A leucine exposed on a surface helix was the most distinctive residue of the binding site on uroporphyrinogen-III synthase from Winkia. Variants of a 79-residue minibinder were compared against this target. All structures and binding effects described here came from computation, and none was measured.

Target sequence: MLAVLTASSDRALARDLARLAPCEVAAAPLTEQVGLPFRLPERDFDWIFFTSARTLQFLGEDGRASVRNSSARIASVGPATTRALHREGLTADLEPANHSAAGLVASLMLLSRPGQNAWLPGSAKAKPTLATGLSNLGITPTRTAVYDTIPVGELPTEYECADVVAITSASAASALADLMVPAPPVVTIGAPSRKAALDAGLTVLDSATEPTAAGLAQSLERVSKKFH

Starting binder: GDEEEEDDGGKDLEGVDADMNEPIRDAVVAEMKARPGPLELLAEMKAIYLANNPNLTPEELKKVDDFFQEALDMYLASQ

A model of the two together, with the target as the first chain:
């Protein structure tokens, strides 16, 4: 059984999965990120939300300087984003226990005041989830698309003989469905990628119980019994 | 490490749904488990939500009451 992971082969996830999985693992991304032209908002914010480390990359130096010069508190979706903020000389004032848009909304319930404003720089593909949750708390969101995630131009050769694809994101699920007809069956790293895979018409064999290389390896273990 | 970029747990939030429903309720329970004073925390969350939404219909208020009661019940069951 050959499994192909929808991540770059130089990532820890790819290296760890290759070590832990009960099968041959290849890795190649099905998506790429492209910067978008944007304008910095001409207002002050009480909050700036970061839902990906990529946002800091695509803000550019002018955008990152605007964040550093702001009096806004910073909300980070999770540890990887918090580390990226730290590398840019920034400190997260908030990081939720559940590393998701829902976690950010829940954490904000304790700190929000009616009439506050929040800046949400991020992906053009961001769902309205965070903006809607903040609005329900009386916080006016301003979204700024600073990058997009698009399918790669051609199917990587690693996928030509894939028995199963390990999906690491909603965008990767959509990209697989677009790039391969018929697509191989998939395992997914978590609930958002499972939903996206099902919505894209992919065959989902299993989903990891935790979003880690070990979780994916356990999913591949369960699935590998079908290839005897 | 490096595994968190394109992964669901703390990465890009593409495809995440966010109504006041099961994902947000589960996230509230996660905050309750992570912080001291979980019952006071939940009561404060509810008070802030109601203050930010002062014109709810009786049906909407019932949904809010049910949401926070469900979070309480889940937290207590997990103890």
């Amino acid at each position: 059984m050959l499994a192909v992971l929808t991540a770059s082969s130089d990532r820890a996830l790819a290296r760890d999965l290759a070590r832990l999985a009960p099968c041959e693992v290849a890795a190649a991304p099905l998506t790429e990120q492209v910067g978008l032209p944007f304008r910095l908002p001409e207002r002050d914010f009480d909050w700036i939300f970061f839902t990906s480390a990529r946002t800091l990359q695509f803000l550019g130096e002018d955008g990152r300087a605007s964040v550093r010069n702001s009096s806004a508190r910073i909300a980070s979706v999770g540890p990887a984003t918090t580390r990226a903020l730290h590398r840019e000389g920034l400190t997260a004032d908030l990081e939720p226990a559940n590393h998701s848009a829902a976690g950010l909304v829940a954490s904000l319930m304790l700190l929000s005041r009616p009439g506050q404003n929040a800046w949400l720089p991020g992906s053009a593909k961001a769902k309205p989830t965070l903006a809607t949750g903040l609005s329900n708390l009386g916080i006016t969101p301003t979204r700024t698309a600073v990058y997009d995630t698009i399918p790669v131009g051609e199917l990587p050769t690693e996928y030509e003989c894939a028995d199963v694809v390990a999906i690491t994101s909603a965008s990767a699920a959509s990209a697989l469905a677009d790039l391969m007809v018929p697509a191989p069956p998939v395992v997914t790293i978590g609930a958002p990628s499972r939903k996206a895979a099902l919505d894209a018409g992919l065959t989902v064999l299993d989903s990891a119980t935790e979003p880690t290389a070990a979780g994916l390896a356990q999913s591949l273990e369960r699935v590998s019994k079908k290839f005897h | 490490g490096d595994e968190e970029e394109e992964d669901d747990g703390g990465k890009d939030l593409e495809g995440v749904d966010a109504d006041m429903n099961e994902p947000i309720r589960d996230a509230v329970v996660a905050e309750m488990k992570a912080r001291p004073g979980p019952l006071e925390l939940l009561a404060e969350m509810k008070a802030i939500y109601l203050a930010n939404n002062p014109n709810l219909t009786p049906e909407e208020l019932k949904k809010v009451d049910d949401f926070f009661q469900e979070a309480l019940d889940m937290y207590l069951a997990s103890q």

That leucine, Leu110, initially met Leu41, Glu44, Met45 and Ile48 of binder helix 3. Alongside them, Ile24, Ala27 and Glu31 of helix 2 lay against the target between Ala97 and Ser107. Each variant carried one substitution and was compared with the incumbent, the best design up to that point.

## Tyrosine at position 7

With tyrosine in place of Asp7, predicted affinity was essentially unchanged. The aspartate, in helix 1, had no consistent partner, whereas the ring rested on target Leu13 in a shifted pose. This hydrophobic contact brought no evident advantage, and the starting design remained the incumbent.

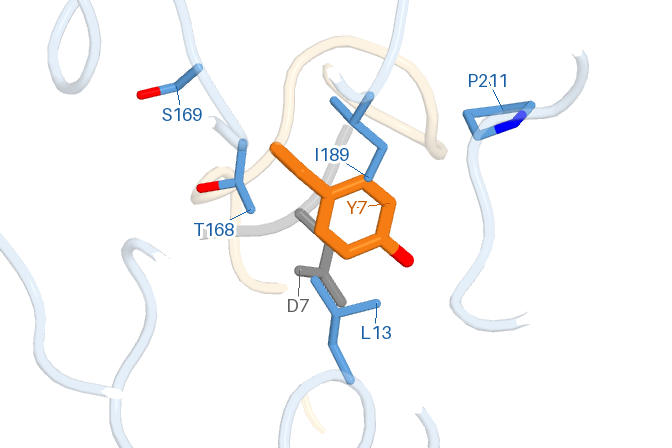
Tyrosine (orange) in place of Asp7 (gray), with target Leu13, Thr168, Ser169, Ile189 and Pro211 in blue. In every panel, a dashed line is a polar contact in that particular model; some don't hold up in repeat predictions, and the text doesn't count them.

## Glutamine at position 44

Glutamine in place of Glu44 was predicted to be harmless but was not retained. Although the binder moved, both side chains leaned from helix 3 onto target Leu110, suggesting that their shared shape mattered more than the charge.

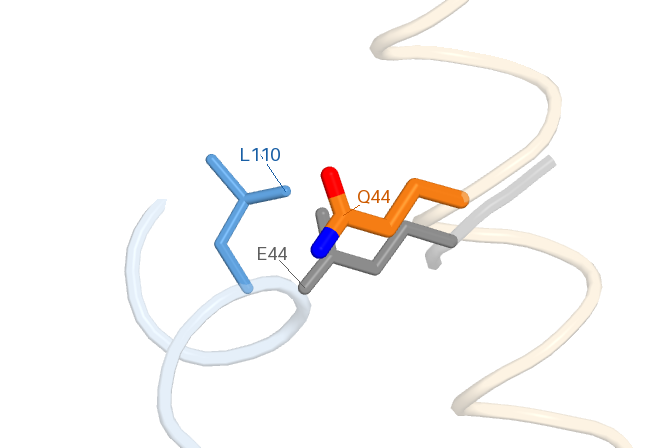
Glutamine in place of Glu44, beside target Leu110.

## Tryptophan at position 2

The variant with tryptophan in place of Asp2 ranked level with the incumbent, which stood. The pose changed, but neither residue made lasting contact with the target from the tip of helix 1.

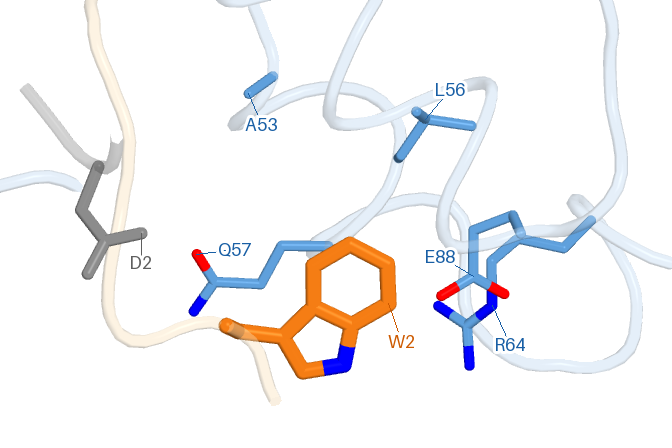
Tryptophan in place of Asp2, with the old binder superposed on the new pose and target Ala53, Leu56, Gln57, Arg64 and Glu88 shown.

## Arginine at position 48

Predicted affinity rose with arginine in place of Ile48, and this variant became the incumbent. The isoleucine in helix 3 had simply rested on target Leu110. In an adjusted pose, arginine lay against Leu110 and Leu111 and hydrogen-bonded to the target backbone at Met109, Leu110, Leu111 and Ser112, while binder Glu31 gained packing against target Ala97. Carbonyl groups at the end of a helix often lack partners, so a long, positively charged donor probably suited this spot by capping them.

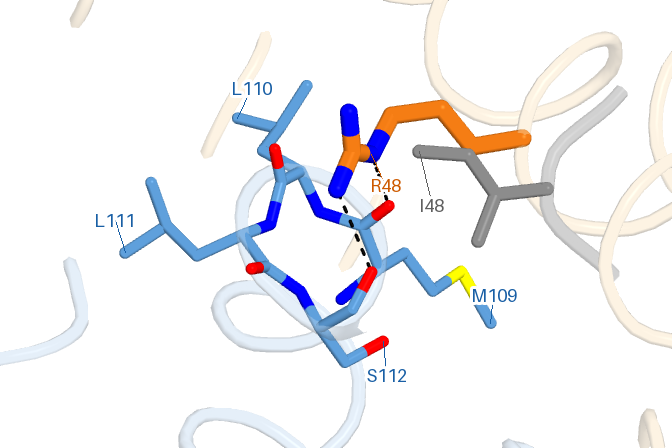
Arginine in place of Ile48, with target Met109, Leu110, Leu111 and Ser112.

## Glutamine at position 11

Glutamine in place of Lys11 made no appreciable difference to the ranking and was set aside. The lysine, in a binder loop, had only grazed target Pro211, and the glutamine found no regular partner after the pose shifted. So faint a contact was apparently dispensable.

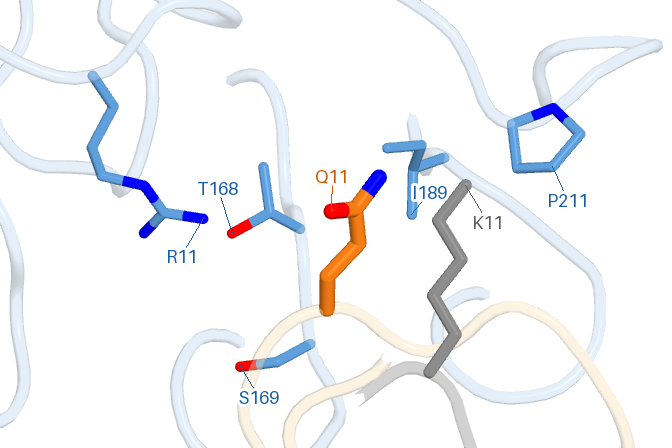
Glutamine in place of Lys11, with the old binder superposed on the new pose and target Arg11, Thr168, Ser169, Ile189 and Pro211 shown.

## Histidine at position 2

A binder with histidine in place of Asp2 was predicted to bind about as tightly as the incumbent, which was kept. Here the aspartate had brushed target Lys125 and Ser171. Histidine held no stable contact in the altered pose, and binder Glu31 lost its packing on target Ala97, all at little apparent cost.

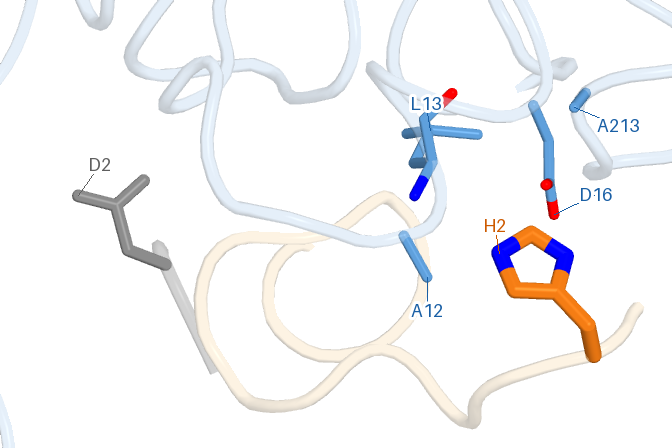
Histidine in place of Asp2, with the old binder overlaid on the new pose and target Ala12, Leu13, Asp16 and Ala213 shown.

## Tryptophan at position 4

Tryptophan in place of Glu4 left predicted affinity much as it was and was not carried forward. The binder shifted, and a marginal contact between helix 1 and target Thr168 disappeared. The large ring found no surface on which to settle.

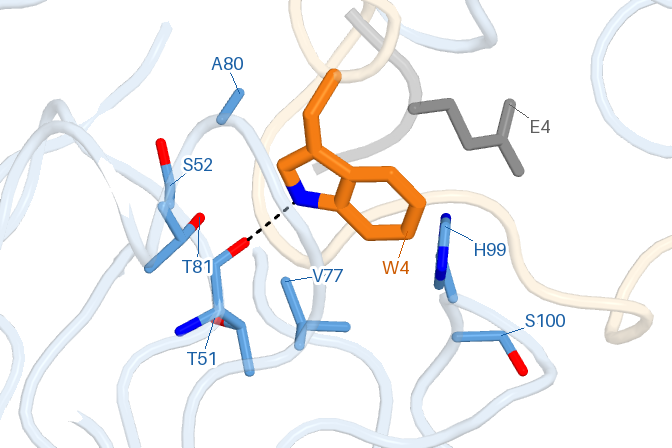
Tryptophan in place of Glu4, with the old binder overlaid on the new pose and target residues including Thr51, Ser52, His99 and Ser100.

## Leucine at position 27

Leucine in place of Ala27 was predicted to impair binding severely and was discarded. The alanine in helix 2 had fitted against target Asn98 and Ala102. The variant could not be placed reliably on the target, so its contacts were unknown, but a space suited to a methyl group may have been too tight for leucine.

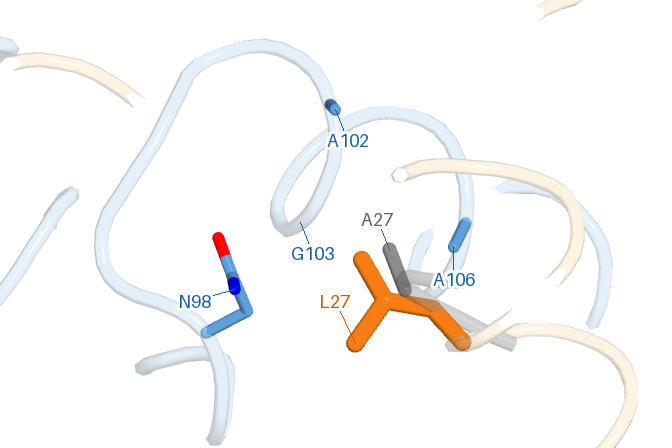
Leucine in place of Ala27, with target Asn98, Ala102, Gly103 and Ala106.

## Proline at position 48

With proline in place of Arg48, the design ranked far lower, and arginine stayed. The hydrogen bonds to the target backbone vanished, leaving a glancing contact with Met109. As the pose moved, binder Val28, Glu44 and Tyr49 also parted from target Met109, Leu110 and Leu137, respectively. Proline had no donor to offer and probably distorted helix 3 as well.

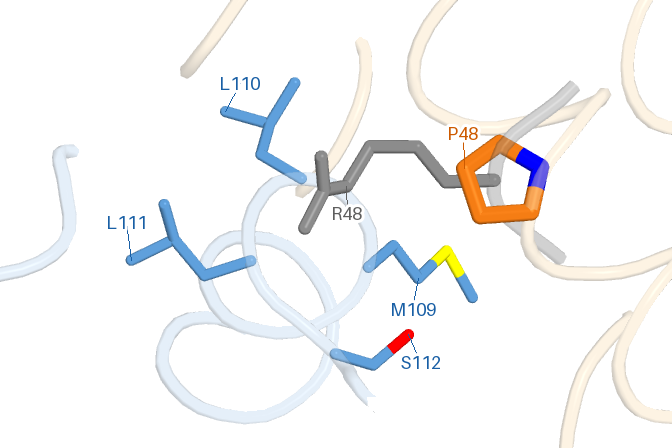
Proline in place of Arg48, with target Met109, Leu110, Leu111 and Ser112.

## Glycine at position 2

Glycine in place of Asp2 was predicted to be neither helpful nor harmful, and the incumbent stood. The light contacts with target Lys125 and Ser171 were lost as the binder repositioned. Together with tryptophan and histidine, this result suggested a position indifferent to side-chain size and charge.

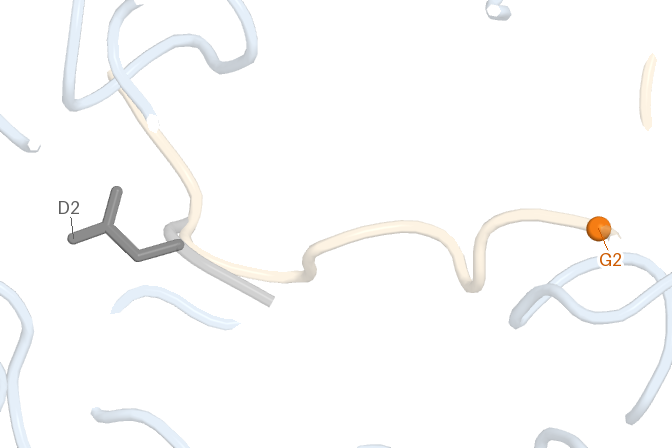
Glycine in place of Asp2, with the old binder superposed on the new pose and no target residue near enough to draw.

## Methionine at position 68

Predicted affinity fell sharply with methionine in place of Phe68, and the substitution was rejected. The phenylalanine in helix 4 had only skimmed target Met109, and methionine made no persistent contact. In the new pose, binder Val28 left Met109, while binder Leu13 met target Thr51 and Ala101 and binder Glu14 hydrogen-bonded to target Ser123. These contacts did not readily explain so large a loss. The ring may have braced the binder's own helices.

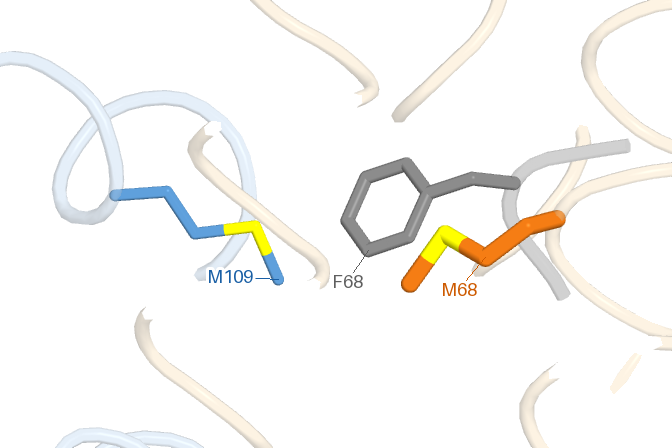
Methionine in place of Phe68, with target Met109.

## Alanine at position 45

The variant with alanine in place of Met45 ranked higher and took over as incumbent. Both residues sat against target Met109 and Leu110, but the binder settled differently. Its Glu31 gained packing on target Ser107 and Leu110, and its Arg35 reached Leu111, while its Val28 lost Met109 and its Leu41 and Glu44 lost Leu110. A smaller side chain on helix 3 plausibly left more room for the target's bulky pair, although this exchange of contacts did not establish the cause.

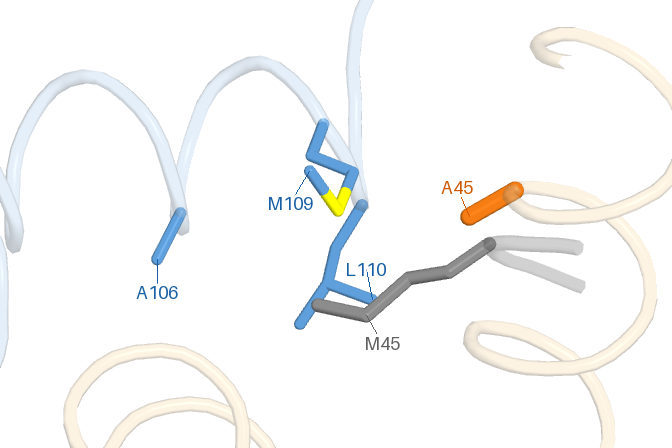
Alanine in place of Met45, with target Ala106, Met109 and Leu110.

## Leucine at position 6

Leucine in place of Glu6 had no clear effect on predicted binding and was not adopted. The glutamate had lightly touched target Ser169, whereas leucine, in a shifted pose, engaged nothing consistently. Added hydrophobicity on helix 1 again brought no evident benefit.

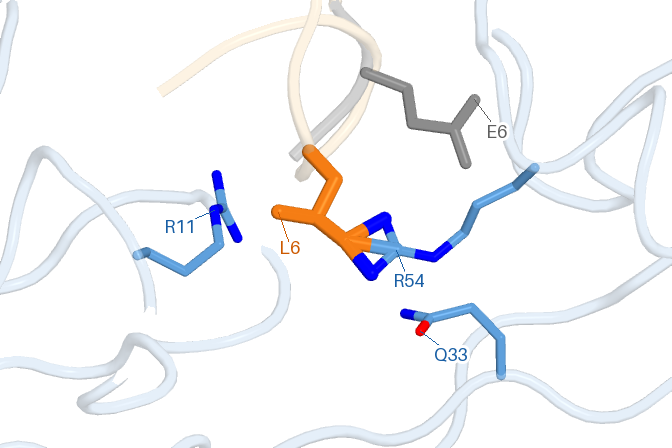
Leucine in place of Glu6, with the old binder overlaid on the new pose and target Arg11, Gln33 and Arg54 shown.

## Leucine at position 19

With leucine in place of Asp19, the design was predicted to bind more tightly and became the incumbent. The loop aspartate had touched and hydrogen-bonded to target Asn136. Leucine spread across Met109, Gly133, Asn136 and Leu137, a largely nonpolar patch spanning two target helices. Covering it apparently outweighed the loss of that bond, of those from binder Asn52 and Asn53 to the Asn136 backbone, and of packing between binder Tyr49 and target Leu137.

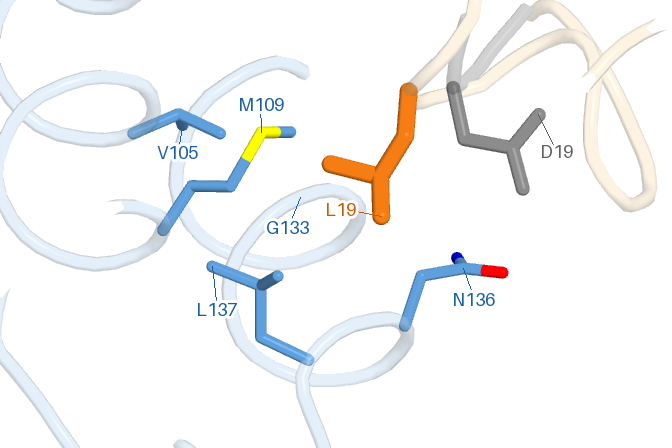
Leucine in place of Asp19, with target Val105, Met109, Gly133, Asn136 and Leu137.

## Phenylalanine at position 30

Phenylalanine in place of Ala30 was predicted to be very harmful, so alanine was retained. That helix 2 residue had just reached target Ala97 and Asn98. No dependable pose emerged for the variant, leaving crowding of this target loop by the ring as a possible explanation only.

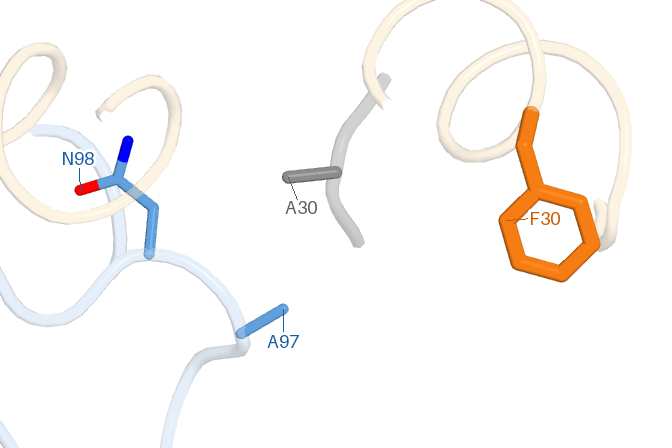
Phenylalanine in place of Ala30, with the variant superposed on the earlier pose beside target Ala97 and Asn98.

## What the predictions favored

The best design combined Leu19, Ala45 and Arg48, ranked far higher than the start and had a confidently predicted interface.

Its sequence was: GDEEEEDDGGKDLEGVDALMNEPIRDAVVAEMKARPGPLELLAEAKARYLANNPNLTPEELKKVDDFFQEALDMYLASQ

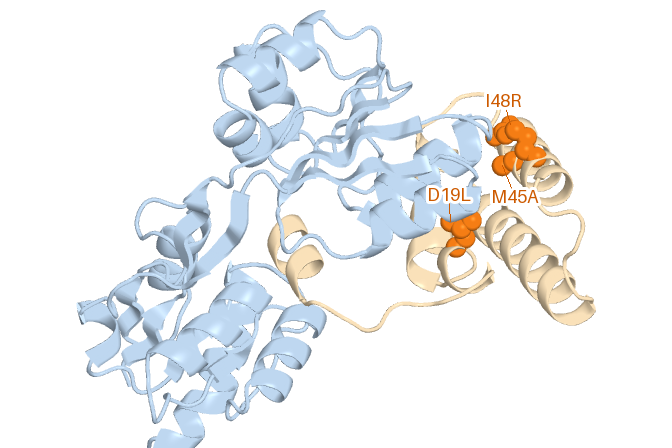
The final complex, with the target pale blue, the binder pale orange and side chains differing from the start as orange spheres.

The modelled interface centred on the target helix bearing Met109 and Leu110. Binder Ile24 and Val28 supplied nonpolar packing along it, Phe67 and Phe68 met Met109, and Glu31 hydrogen-bonded to target Ser107 and the Ala97 backbone. Further out, binder Glu3 formed a salt bridge with target Arg54. Of these binder positions only 68 was varied, so the roles of the others rested on structure alone.

The predictions favored a hydrophobic side chain at binder position 19 to cover the patch between target Met109 and Leu137, a long cationic donor at 48 for the backbone at the helix end, small residues at 27, 30 and 45, and phenylalanine over methionine at 68. They were indifferent to the substitutions tried at 2, 4, 6, 7, 11 and 44. What they most disfavored was bulk at 27 or 30, proline at 48 and loss of the aromatic ring at 68.